Mutating a minibinder against bacterial quinol monooxygenase

A phenylalanine on one helix of bacterial quinol monooxygenase marks the site for this 94-residue minibinder. With a proline and a tyrosine from another helix, it forms a nonpolar patch bordered by charged side chains. All structures and binding changes here come from computation, and none has been observed in an experiment.

Target sequence: MKKETIFNLAILEAKAGQQDQLRDALRALVPFTRQEAGCLDYTLFELADKPGTFYMRESFRDQAALDAHFRMPYFKAFEKRFDELLARPLQLVGLKEVP

Starting binder sequence: SYSPEDRETLQEVIDLIFEFLFLAVTGSDVAKQEREFAREVEELIPKLSPRAARRARRLARRGKRLARAAAKLDPETKKKLLAILFKAIMRARQ

Computed backbone of the complex, before any changes:
């Protein structure tokens, strides 16, 4: 199995009236995710000109580390709230580092 | 002691309990979450020996009581509970 660093940008847009709830849910994930052995970066941003839209910049040691992250109970709990919190499906954009 | 297969499935039940507790603490619709939790546990029961199935049902009942209680906690206590749940999850994966 290849061990290549996974870089992603997750884009999350809150439903009308759910901006604070989404912000709180994402803030709660950060310290949990950063303590995962395979997490290299997990940094939350809110768009300056579009409050309620968030970017999570993330990187994981390899695909197995990312898969482990998605299996965490706190992530699965968040995932079950997508219909409540998100205006549209979460976008997960794969990235390659340009040295 | 339990077989390796029973231990693995019982761990899945425990993971569902943690998931349900996180949902209960974060303010989601607890009644809907409880129905989903019950359905997910019942799907695992046939994979277990009779002894392990009895333990899974006891764990599920305890989990439901804990989730209902957790949903009613004040925000500061919920925050402390989330930290405890996280530590428990991380220790189980070591």
């Amino acid at each position: 199995m290849k061990k290549e660093t996974i870089f992603n940008l997750a884009i999350l847009e809150a439903k009308a009236g759910q901006q604070d709830q989404l912000r709180d849910a994402l803030r709660a994930l950060v310290p949990f995710t950063r303590q995962e052995a395979g997490c290299l970066d997990y940094t939350l941003f809110e768009l300056a000109d579009k409050p309620g839209t968030f970017y999570m910049r993330e990187s994981f040691r390899d695909q197995a580390a990312l898969d482990a992250h998605f299996r965490m109970p706190y992530f699965k709990a968040f995932e079950k709230r997508f219909d409540e919190l998100l205006a549209r499906p979460l976008q997960l954009v794969g990235l390659k580092e340009v040295p | 002691s339990y077989s390796p297969e029973d231990r693995e499935t019982l761990q899945e039940v425990i993971d569902l309990i943690f998931e349900f507790l996180f949902l209960a603490v974060t303010g989601s619709d607890v009644a809907k979450q409880e129905r989903e939790f019950a359905r997910e546990v019942e799907e695992l029961i046939p994979k277990l020996s009779p002894r392990a199935a009895r333990r899974a049902r006891r764990l599920a009942r305890r989990g439901k009581r804990l989730a209902r209680a957790a949903a009613k906690l004040d925000p500061e206590t919920k925050k402390k509970l989330l930290a405890i749940l996280f530590k428990a999850i991380m220790r189980a994966r070591q």

At the start, the binder's first helix lays F18, E19, F22 and L23 along the target helix that carries P73, Y74, A77, K80 and R81. Binder F22 also reaches target F32, as does F86 from the binder's fourth helix. Each design is made from, and compared with, the best one so far, called the reference.

Binder mutation F86Y, in the fourth helix, reduces predicted binding. The phenylalanine rests against target F32, Q35 and Y74, while tyrosine keeps the aromatic neighbours and loses Q35. The added hydroxyl finds no evident partner, which may make it costly to bury.

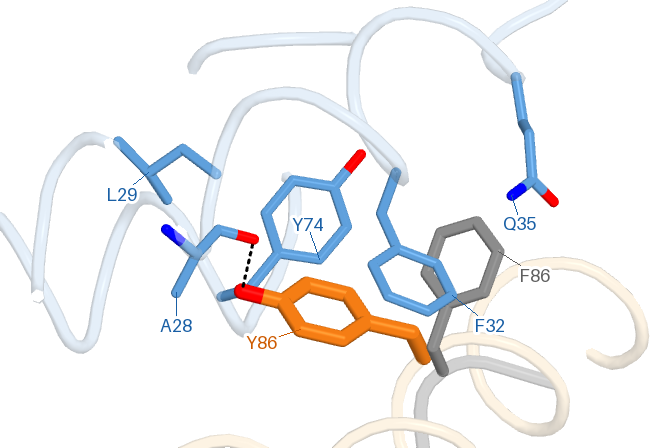
Binder F86Y beside target F32, Q35 and Y74, with the old side chain gray, the new one orange and target residues blue. Dashes in these pictures mark polar contacts in a single prediction; a bond that most other predictions lack is treated as absent in the text.

With F22A and L23D together in the binder's first helix, predicted affinity falls sharply. Before the change, F22 covers target F32, P73 and Y74, and L23 lies against target A77, K80 and R81. Afterwards the binder cannot be placed reliably. Removing so much nonpolar surface is a likely cause, though the mutations cannot be judged separately.

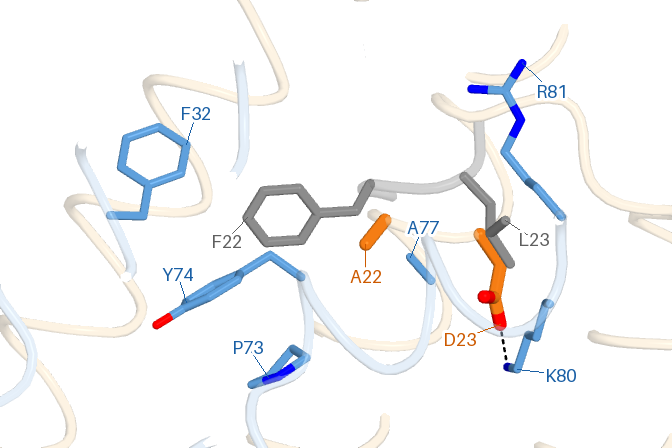
Binder F22A and L23D with target F32, P73, Y74, A77, K80 and R81.

E36D, in the binder's second helix, leaves predicted binding essentially unchanged. Either acid only grazes target K80, so shortening the side chain while keeping its charge seems to matter little. The starting sequence remains the reference.

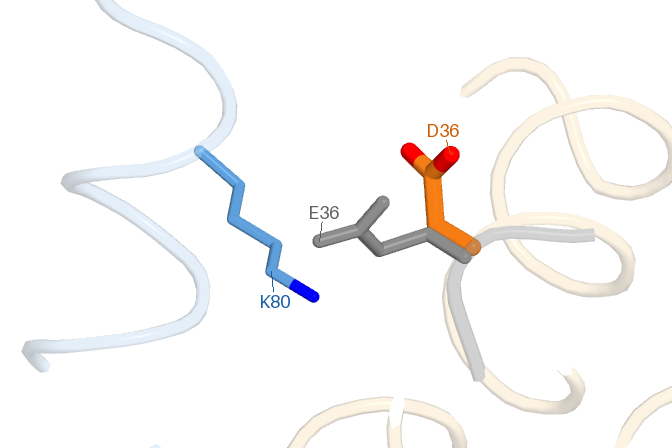
Binder E36D near target K80.

The design combining L23E and F86V is a poorer predicted binder. Glutamate keeps target A77 and forms a salt bridge with target K80, but gives up R81. Valine holds target F32 and Y74 without reaching Q35. Elsewhere, binder L82 settles against target F32, and binder M90 against target Q35 and E36. These gains apparently do not repay the loss of the larger hydrophobic side chains.

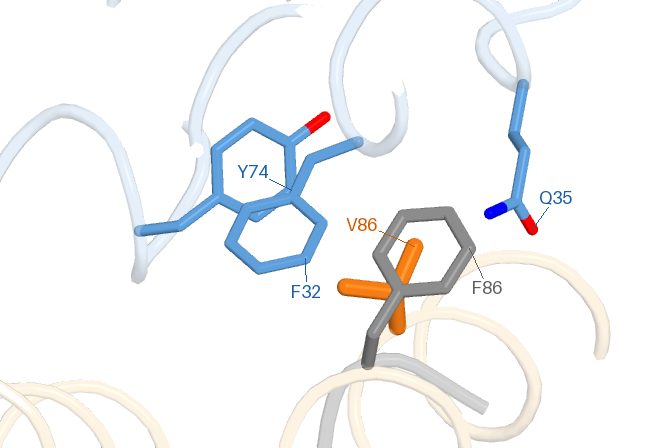
Binder F86V with target F32, Q35 and Y74.

E19H in the binder's first helix sends computed binding far down. The glutamate runs along target P73, K76 and A77 and pairs its charge with target K80. With histidine, no dependable complex emerges. A mostly neutral ring cannot replace that salt bridge, which may account for the drop.

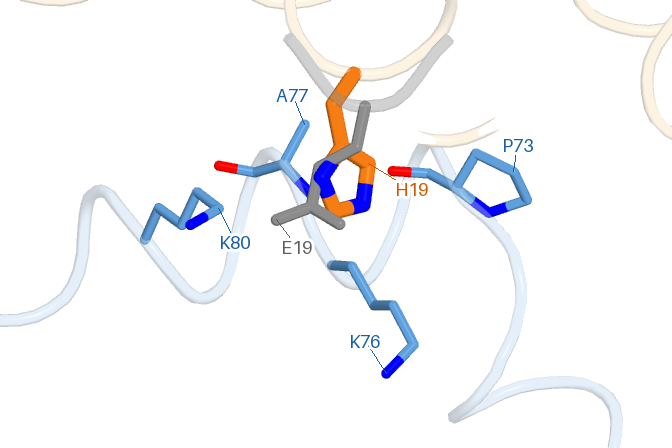
Binder E19H with target P73, K76, A77 and K80.

Binder F22H is expected to hurt. Histidine still meets target Y74 and picks up A77, but lets go of target F32 and P73, while binder I89 gains contact with Y74. The smaller, more polar ring is probably a weaker match for this nonpolar patch.

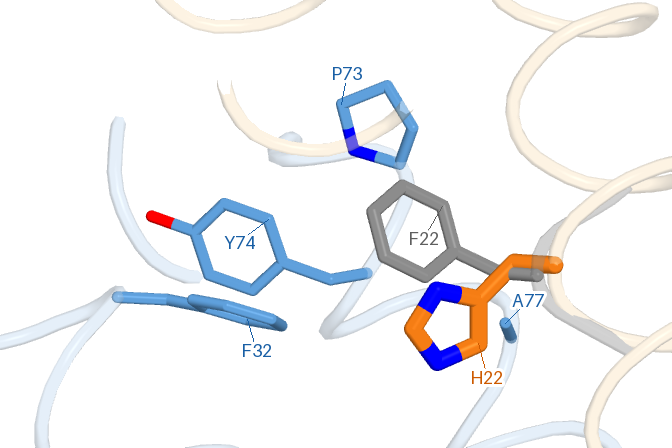
Binder F22H among target F32, P73, Y74 and A77.

Predicted binding is greatly reduced by binder L23K. Leucine lies against target A77, K80 and R81, whereas the lysine design has no trustworthy placement. Long basic side chains offer hydrocarbon stems for a leucine to rest on, but their tips would plausibly repel another positive charge.

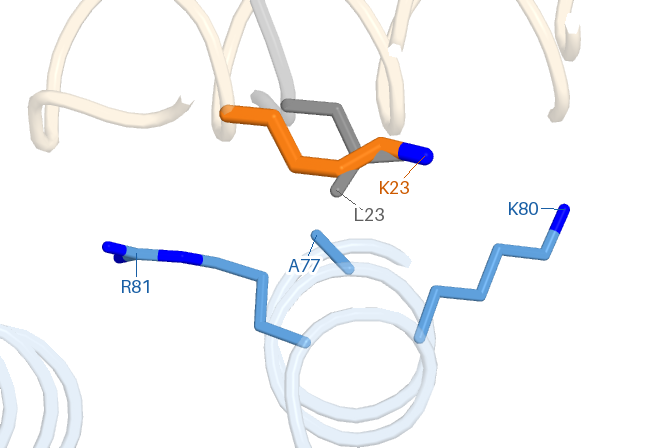
Binder L23K with target A77, K80 and R81.

With L82P in the binder's fourth helix, predicted affinity rises. Leucine only brushes target F32, while proline sits against it. Proline often disturbs a helix, but its compact ring also pairs well with aromatic faces, and that fit may prevail here. This design becomes the reference.

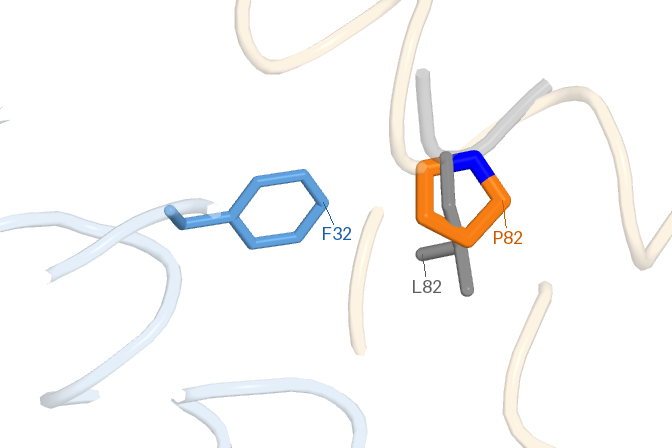
Binder L82P beside target F32.

E19Y gives a much poorer predicted binder. It removes the glutamate that spans target P73, K76 and A77 and forms a salt bridge with K80, and the arrangement of the complex becomes uncertain. As with histidine, an aromatic ring seems no substitute for a flexible acid.

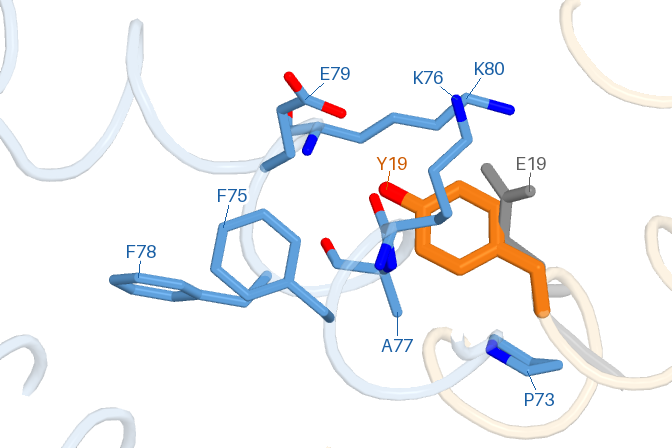
Binder E19Y, laid onto the reference pose, with target P73, K76, A77 and K80.

Computed binding goes down with S28L, in the loop after the binder's first helix. Serine's hydrogen bond to target R81 gives way to simple packing by leucine, and binder L23 loses its own contact with that arginine. A small polar residue appears better suited to this charged edge.

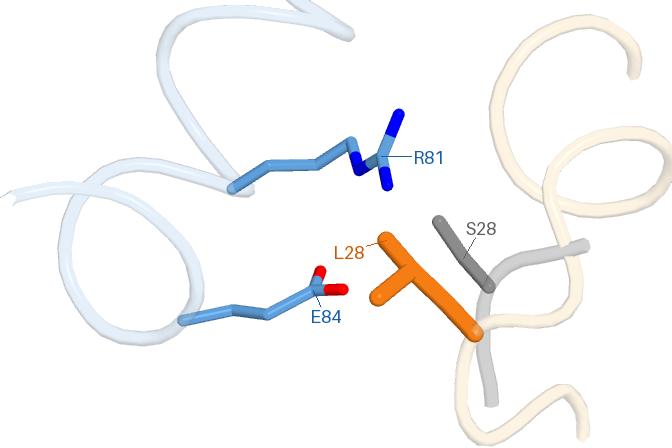
Binder S28L near target R81 and E84.

R93Y, near the end of the binder's fourth helix, makes predicted affinity fall steeply. Arginine lies against target M72, while tyrosine merely skims target P73. The long, flexible arginine may reach the target loop where a rigid ring cannot, although this small contact change hardly explains so large a loss.

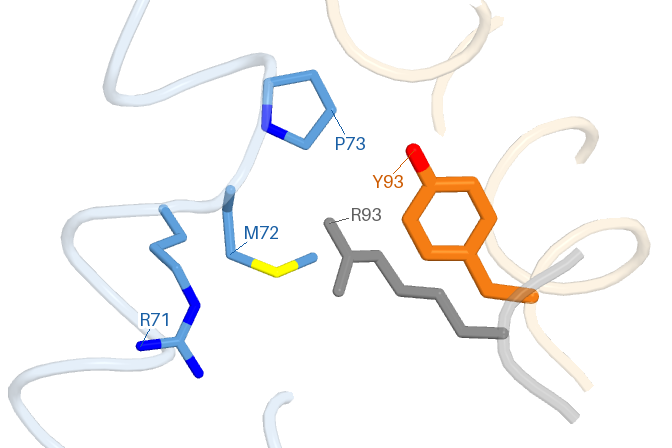
Binder R93Y with target R71, M72 and P73.

Binder F86L is expected to hurt badly. Like tyrosine and valine, leucine retains target F32 and Y74 but loses Q35, suggesting that phenylalanine's shape matters beyond its hydrophobicity. The contacts do not show why the penalty is so much larger this time.

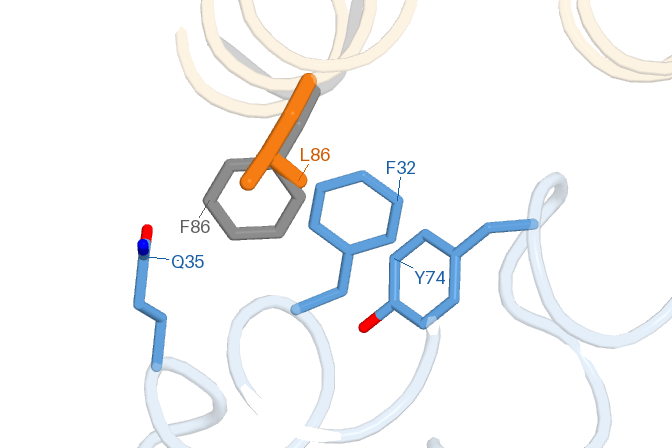
Binder F86L with target F32, Q35 and Y74.

Pairing E36W with P82W in the binder greatly reduces predicted binding. In the current reference, binder E36 forms a salt bridge with target K80, and P82 rests on target F32. With both tryptophans the binder finds no reliable position. Lost charge pairing, crowding near F32, or both could be responsible.

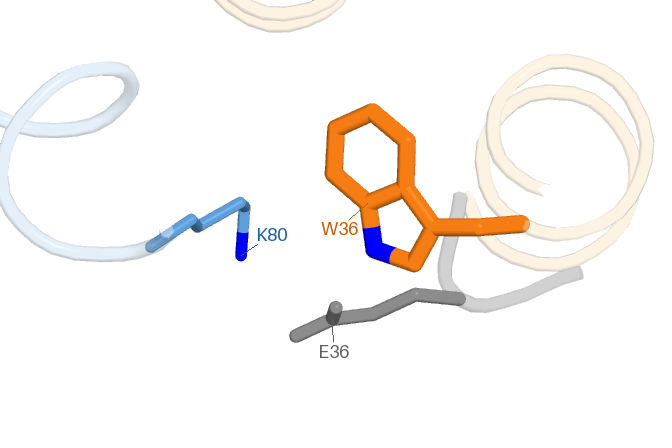
Binder E36W beside target K80.

When binder E19Y is combined with A83F in the fourth helix, computed binding goes far down. E19 had supplied a salt bridge to target K80, and A83 had only slight contact with target F32. The new complex cannot be modelled with confidence. Since E19Y does this alone, the design says little about A83F.

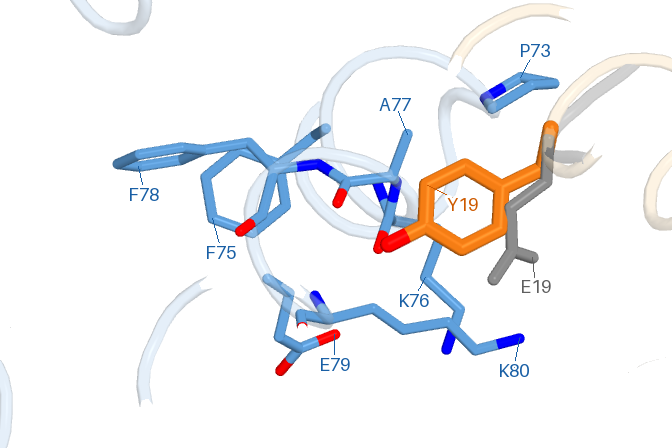
Binder E19Y, with the variant laid onto the reference pose, beside target P73, K76, A77 and K80.

V25L and T26S, late in the first helix, together make a better predicted binder. Valine has no steady target contact, whereas leucine just reaches target F32. Position 26 trades a glancing contact with target R81 for one with target A28. Binder F22 gains target A28 and L29 while leaving P73, binder P82 gains target P31, and binder E19 stops packing against target K76 and K80. The benefit may come from a shift toward the helix bearing F32, but neither mutation can be credited alone. Both join L82P in the reference.

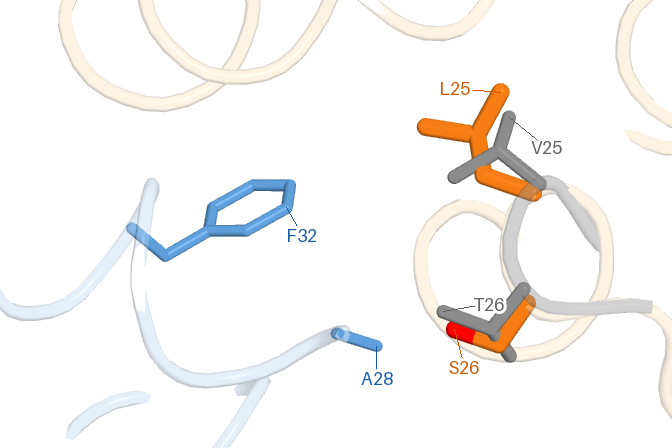
Binder V25L and T26S with target A28 and F32, the old binder laid onto the new pose.

Predicted binding is improved by binder F22Y. The ring keeps target A28, L29, F32, Y74 and A77 and adds F78, while the tyrosine forms a hydrogen bond to the backbone of target A25. Binder L25 also closes onto target F32. Unlike at position 86, the hydroxyl has a partner, which probably offsets the cost of burying it. The mutation is carried forward.

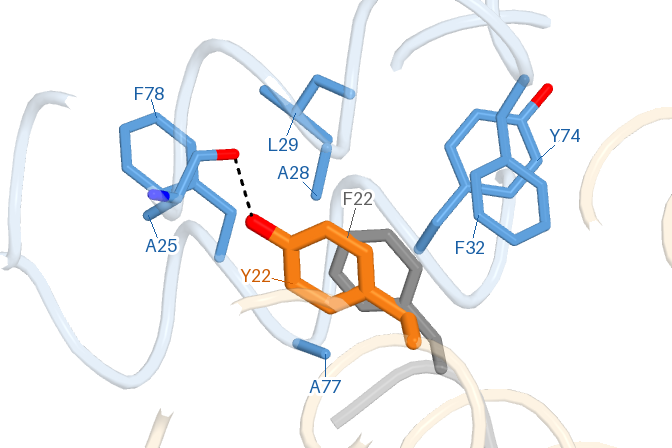
Binder F22Y among target A25, A28, L29, F32, Y74, A77 and F78.

With binder S26R, predicted affinity falls a long way. Serine makes light contact with target D24, A25, A28 and R81, and the arginine design yields no convincing complex. There may be too little room for a long side chain, and repulsion from R81 could add to the cost.

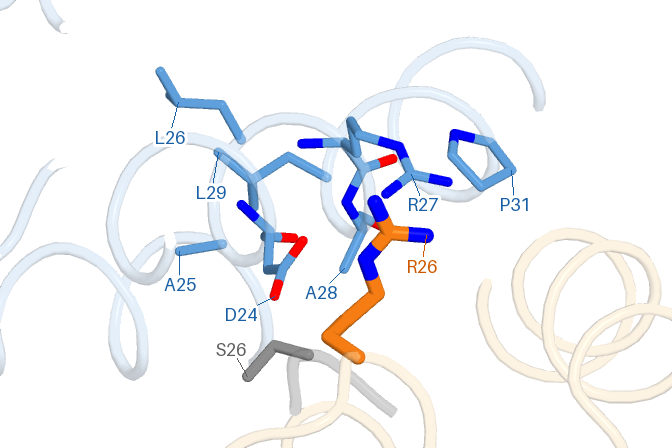
Binder S26R, laid onto the reference pose, with target D24, A25, A28 and their neighbours.

Computed binding goes down with binder F86K. Phenylalanine now lies against target Q35, E36 and Y74, and lysine exchanges that packing for a hydrogen bond to the Q35 backbone. Binder D15 gains target P73, and binder F18 gains target F32 and Y74. However, binder E19 leaves target P73, binder L85 leaves target F32, and binder E40 loses its salt bridge to target K80. The new contacts seem not to make up for the ring and the interactions lost with it.

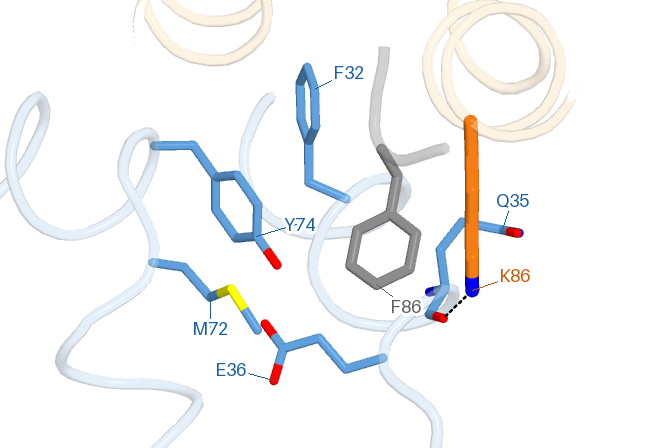
Binder F86K with target F32, Q35, E36, M72 and Y74.

The best design carries F22Y, V25L, T26S and L82P. It is a far better predicted binder than the starting sequence, and its interface is modelled with confidence.

Final binder sequence: SYSPEDRETLQEVIDLIFEFLYLALSGSDVAKQEREFAREVEELIPKLSPRAARRARRLARRGKRLARAAAKLDPETKKKLPAILFKAIMRARQ

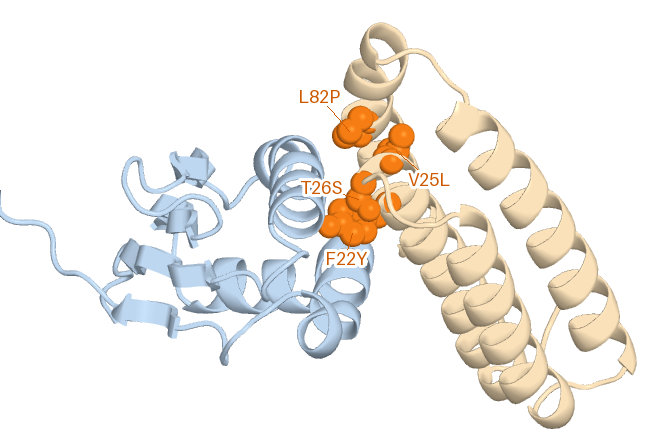
The whole final complex, with the target pale blue, the binder pale orange and side chains that differ from the start as orange spheres.

The predictions favor a binder that covers target F32 and Y74 with closely fitting nonpolar groups. Tyrosine at binder position 22 is central, lying between the target's helices and bonding to the backbone of target A25. Phenylalanine is preferred at binder position 86 over every replacement tried. Binder P82, L25 and L85 surround target F32, while binder F18 and I89 cover target P73.

Around that core, the predictions favor acids facing target K80, as binder E19 and E40 do, and leucine at binder position 23 against target A77 and R81. They also favor small polar residues at binder positions 26 and 28, and arginine at 93, which ends up hydrogen bonded to the backbone of target R71. The binder changes to avoid are aromatic rings at 19 or 93, a smaller side chain at 22, charge at 23, and bulk at 26 or 28.